Student: The target is the G domain of the GTPase Era from Corynebacterium glutamicum: RSGFVSFVGRPNTGKSTLTNALVGEKIAITANQPETTRHPIRGLVHRDNAQIIVVDTPGLHRPRTLLGERLNEAVKDTYADVDLIGFTVPANEKIGPGDRWILEAVRKVSPKTPILGIITKADSVSRDLVAAQLMAVHELLGGNSEVVPVSSTSGENVETLIKVMTDLLPE

The starting binder is a nanobody: EVQLVESGGGLVQPGGSLTLSCAASGFTVSTYNMAWYRQAPGKKRELVAGIFRWGIAYYADSVKGRFTISRDNAKNSVYLQMNSLRAEDTAVYYCAAIYYGGPLGRAIDYWGQGTLVTVSS

With each chain numbered sequentially, rather than by an antibody scheme, how does it sit?

Tutor: Every structure and outcome here is computed, not measured. In the binder's CDR2 loop, Phe52, Ile56 and Tyr58 cover a target helix around Leu134 and Met135. Binder Trp54 lies against the neighbouring target strand, hydrogen bonding to its Val147 backbone, while Arg53 forms a salt bridge with target Glu146. From CDR3, Tyr100 also meets Glu146, and Pro103 and Leu104 rest on target Met135.

Student: What happens if the binder takes valine 29 to isoleucine, tyrosine 99 to serine and alanine 107 to threonine?

Tutor: Predicted affinity is far lower, and no reliable pose emerges. None of the original residues holds a steady contact with the target, so contacts don't explain the loss.

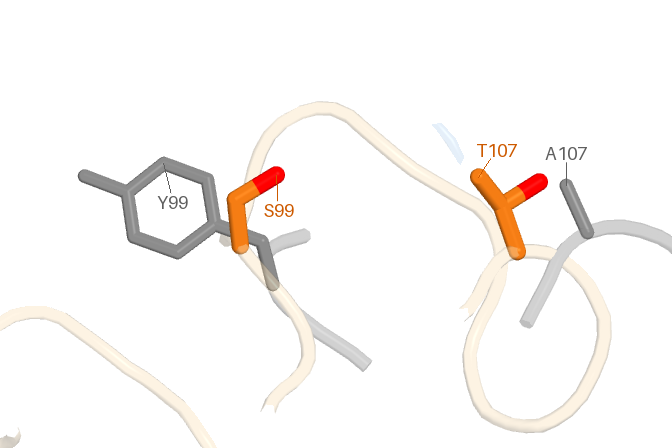
Tyrosine 99 to serine and alanine 107 to threonine, with old side chains gray and new ones orange; target residues, blue elsewhere, are too distant to appear. In every panel, a dashed line is a polar contact in that particular model; the text counts only contacts that most of the models share.

Student: Back on the starting design, what about arginine 53 to tyrosine?

Tutor: Computed binding goes down sharply. Arginine pairs with the negative charge of target Glu146, which neutral tyrosine cannot do, and the binder's placement becomes uncertain. As a lone replacement, this suggests the salt bridge matters.

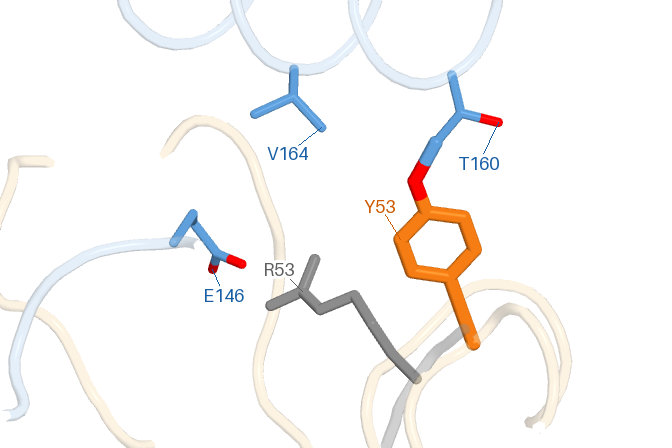
Arginine 53 to tyrosine, with target Glu146, Thr160 and Val164.

Student: And tryptophan 54 to tyrosine, glycine 55 to glutamate, isoleucine 56 to glycine and alanine 107 to threonine?

Tutor: The modelled interaction gets much weaker, with no dependable pose. Trp54 spans target Leu134, the strand and Thr160, while Ile56 covers target Val130 and Ala131. Shrinking both plausibly removes hydrophobic packing, though the replacements cannot be judged separately.

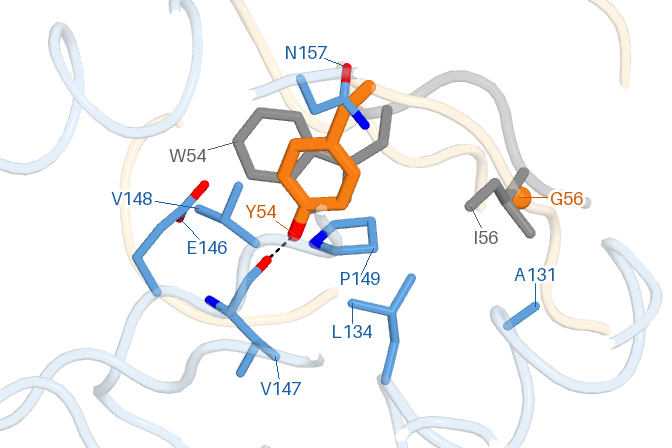
Tryptophan 54 to tyrosine and isoleucine 56 to glycine, with target Leu134, Val147 and Pro149.

Student: How about phenylalanine 52 to isoleucine, isoleucine 56 to glutamate and glycine 102 to serine?

Tutor: That design is predicted to be very harmful. Phe52's ring originally lies on target Leu134, Met135 and His138. Losing it, or putting a charge on the largely nonpolar patch under Ile56, could explain why no convincing pose remains.

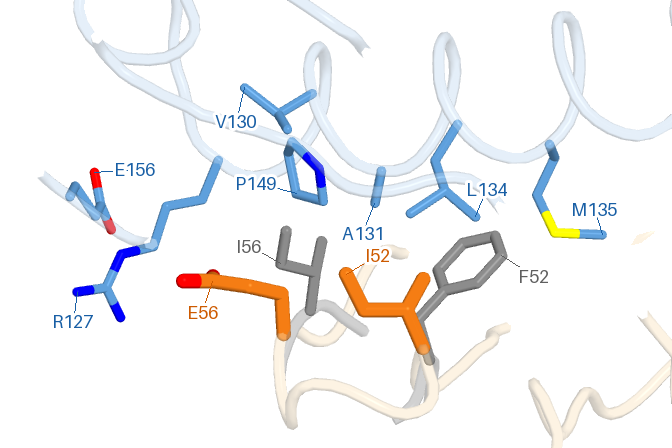
Isoleucine 56 to glutamate and phenylalanine 52 to isoleucine, with target Val130, Leu134 and Met135.

Student: What comes of proline 103 to phenylalanine, leucine 104 to phenylalanine, arginine 106 to aspartate and alanine 107 to threonine?

Tutor: Predicted affinity is far higher, and this becomes the current lead. Phe103 keeps proline's contact with target Met135, while position 104 shifts from Met135 to target Glu139. Thr107 grazes target Gly143 and Asn144, and Asp106 has no steady partner. Binder Gly101 also gains a backbone hydrogen bond to target Ser145. Broad rings on the helix and a better seated loop may both contribute, but no single replacement earns the credit.

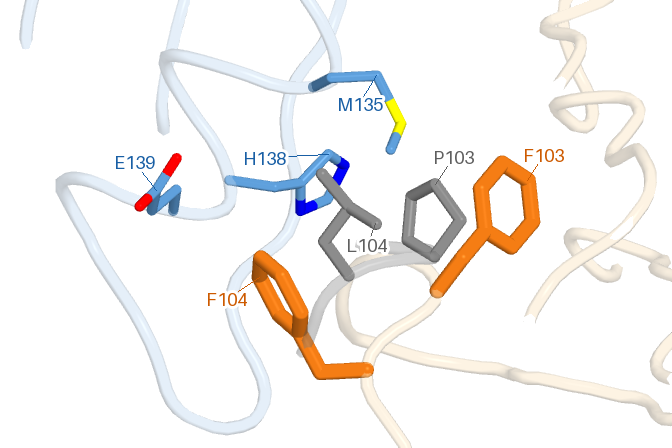
Leucine 104 and proline 103 to phenylalanine, with target Met135, His138 and Glu139.

Student: On that lead, what about phenylalanine 52 to methionine, isoleucine 56 to methionine, tyrosine 100 to isoleucine and threonine 107 to serine?

Tutor: Computed binding goes down a long way, and the pose changes. Positions 52 and 56 leave the helix for target Glu146, while position 100 moves from Glu146 to target Ala131. Flexible methionines may anchor CDR2 less well than a ring and a branched side chain.

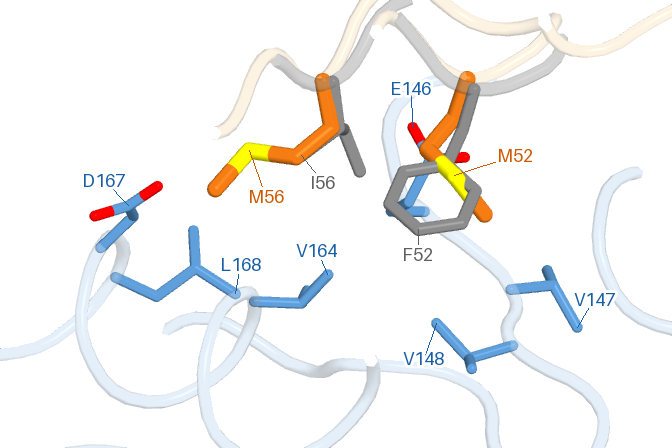
Isoleucine 56 and phenylalanine 52 to methionine, with the old binder overlaid on the new pose near target Glu146, Val164 and Leu168.

Student: And valine 29 to isoleucine alone?

Tutor: It is predicted to be harmless, with no real gain, so the current lead stays. Neither side chain steadily touches the target. Since the lead also tolerates Thr107, suspicion for the first design's loss falls on tyrosine 99 to serine, perhaps through loop shape.

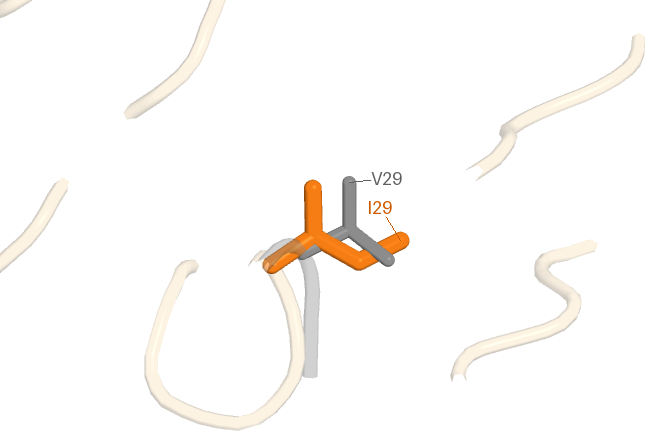
Valine 29 to isoleucine, with no target residue near enough to draw.

Student: What about tryptophan 54 to valine, isoleucine 56 to tyrosine and threonine 107 to leucine?

Tutor: The modelled interaction probably gets weaker, and the design is not kept. Of tryptophan's broad footprint, Val54 retains only target Pro149, and the bond to target Val147 goes. Tyr56 reaches further, to target Arg127 and Pro149, and Leu107 settles against target Gly143 and Asn144, which may partly compensate.

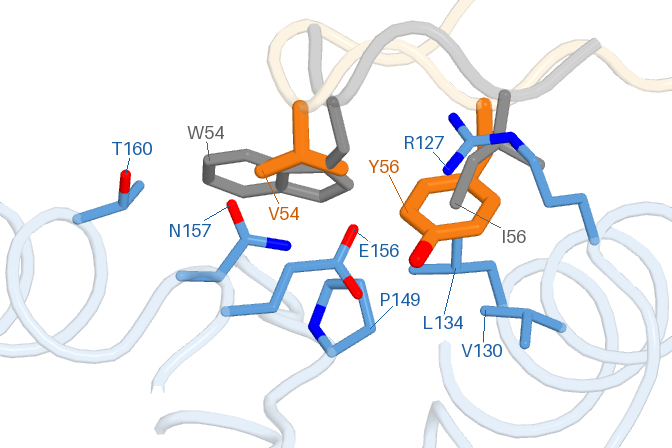
Isoleucine 56 to tyrosine and tryptophan 54 to valine, with target Arg127, Leu134 and Pro149.

Student: How do phenylalanine 52 to leucine, arginine 53 to tyrosine and tyrosine 100 to asparagine fare?

Tutor: Together they are predicted to be severely harmful, leaving no trustworthy pose. They remove the ring on the helix, the charge facing target Glu146 and the ring against target Asn144 and Leu168. Given its earlier effect alone, the arginine replacement might suffice.

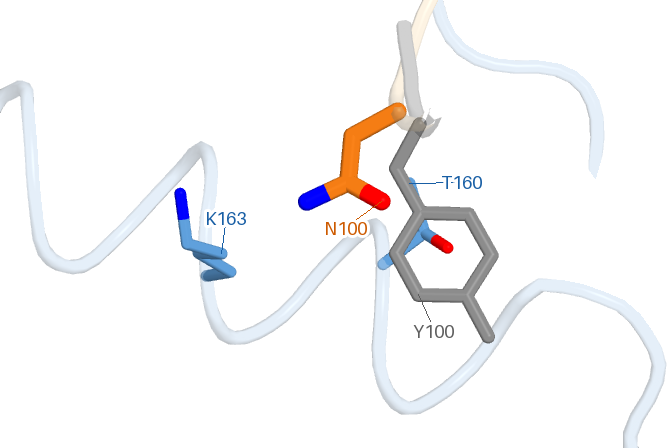
Tyrosine 100 to asparagine, with the old binder overlaid on the new pose near target Thr160 and Lys163.

Student: And valine 29 to isoleucine, tyrosine 100 to arginine and glycine 105 to alanine?

Tutor: Computed binding goes up slightly, making this the current lead. Where tyrosine only packed, Arg100 forms salt bridges with target Glu146 and Asp167, plus a backbone hydrogen bond to Glu146. CDR3 also trades its backbone bond to target Ser145 for one to Gly143. Ile29 and Ala105 lack steady contacts, so charge pairing is the likeliest explanation, although it isn't isolated.

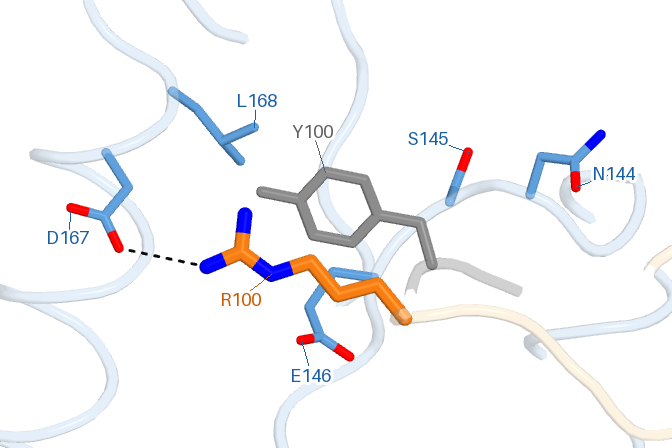
Tyrosine 100 to arginine, with target Asn144, Glu146 and Asp167.

Student: What follows from asparagine 33 to histidine, phenylalanine 52 to methionine, arginine 53 to aspartate and tryptophan 54 to valine?

Tutor: Predicted affinity is much lower, and the binder has no settled placement. Two rings that cover target Leu134 disappear, and an acid replaces the arginine beside target Glu146. Lost packing and charge repulsion are both reasonable suspects.

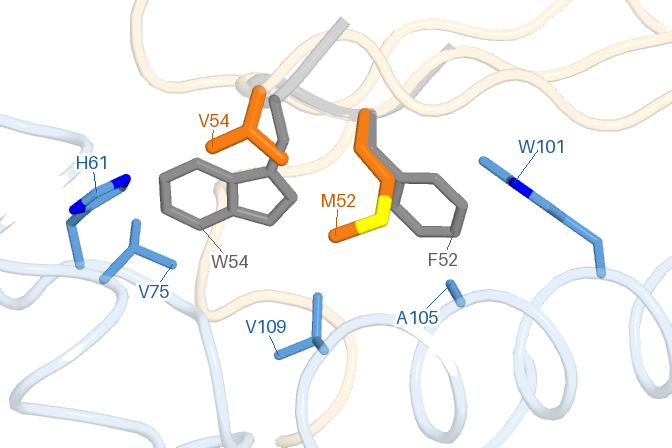
Tryptophan 54 to valine and phenylalanine 52 to methionine, with the old binder overlaid on the new pose near target His61, Val75 and Trp101.

Student: What about glycine 102 to histidine?

Tutor: Computed binding is essentially unchanged, so glycine stays. Its backbone bonds to target His138 and Gly143 give way to histidine's packing along the helix and a hydrogen bond to target Glu139. Meanwhile binder Arg100 loses its salt bridges, so gains and losses may cancel.

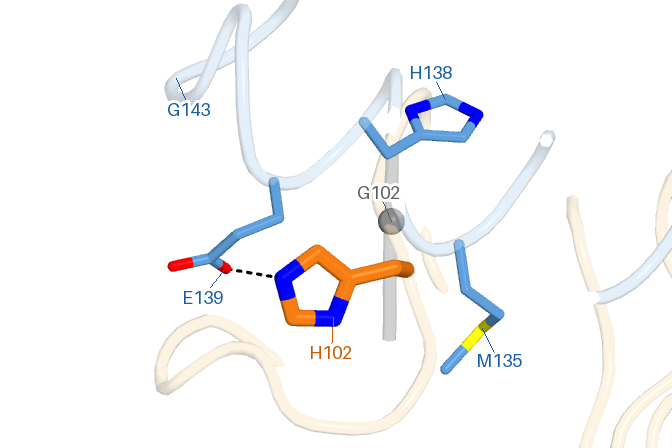
Glycine 102 to histidine, with target Met135, His138, Glu139 and Gly143.

Student: And isoleucine 108 to proline?

Tutor: The modelled interaction gets slightly stronger, and this is now the current lead. Neither residue has a steady target contact. Binder Tyr58 gains target Ala131 and Ala132, but Arg100 loses its bridge to target Asp167, and some CDR3 backbone bonds go. These mixed changes don't clearly explain the gain; proline may stiffen the loop's base.

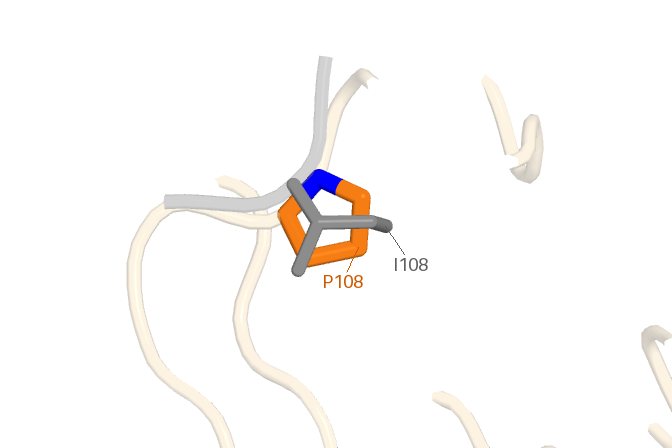
Isoleucine 108 to proline, with no target residue near enough to draw.

Student: How about tryptophan 54 to tyrosine, isoleucine 56 to glycine, isoleucine 98 to alanine and phenylalanine 104 to glycine?

Tutor: Predicted affinity is far lower, so the current lead stands. Tyr54 lacks tryptophan's contact with target Leu134 and its bond to Val147. Gly56 only skims the helix, Gly104 loses hold of it, and binder Arg53 loses its salt bridge. Stripping so much side-chain surface probably loosens both loops.

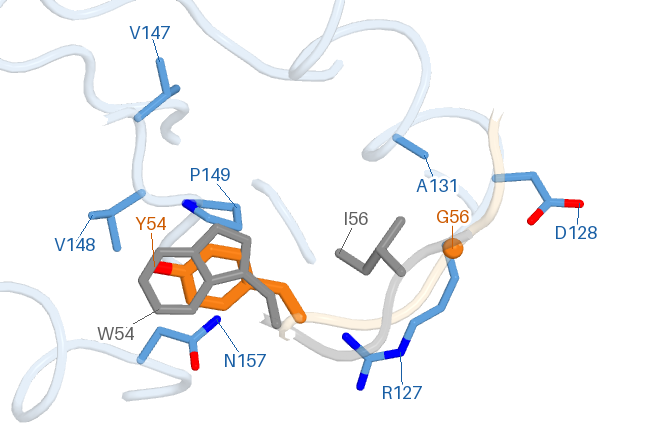
Tryptophan 54 to tyrosine and isoleucine 56 to glycine, with target Arg127, Ala131 and Pro149.

Student: Which design is best overall?

Tutor: The one carrying Ile29, Arg100, Phe103, Phe104, Ala105, Asp106, Thr107 and Pro108. Its interface is confidently modelled, and its predicted affinity is far higher than the starting design's: EVQLVESGGGLVQPGGSLTLSCAASGFTISTYNMAWYRQAPGKKRELVAGIFRWGIAYYADSVKGRFTISRDNAKNSVYLQMNSLRAEDTAVYYCAAIYRGGFFADTPDYWGQGTLVTVSS

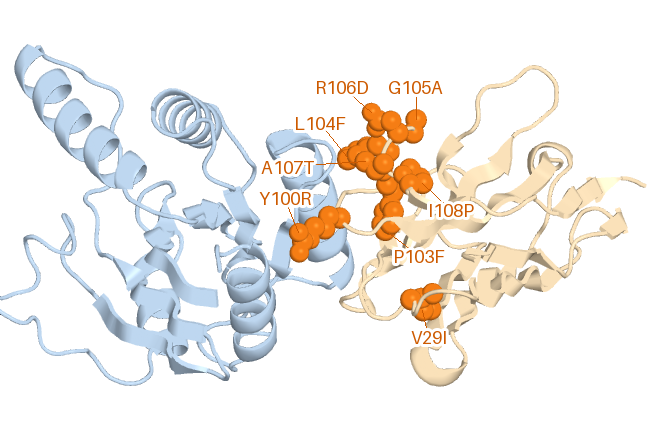
The final complex, with the target pale blue, the binder pale orange and side chains that differ from the start as orange spheres.

Student: So what does this target want from a binder?

Tutor: The predictions favor keeping CDR2's hydrophobic set: aromatic Phe52 and branched Ile56 on the target helix around Leu134, and large Trp54 reaching the strand and bonding to target Val147. They favor positive charge near target Glu146, most clearly from Arg53 and more tentatively from Arg100. In CDR3, the largest gain comes with rings at 103 and 104, over target Met135 and Glu139, alongside Asp106 and Thr107; Pro108 adds a little. They argue against removing Arg53's charge or shrinking the hydrophobic anchors, though most evidence on those anchors comes from combined replacements. They also suggest caution with binder Tyr99, which may matter without touching the target.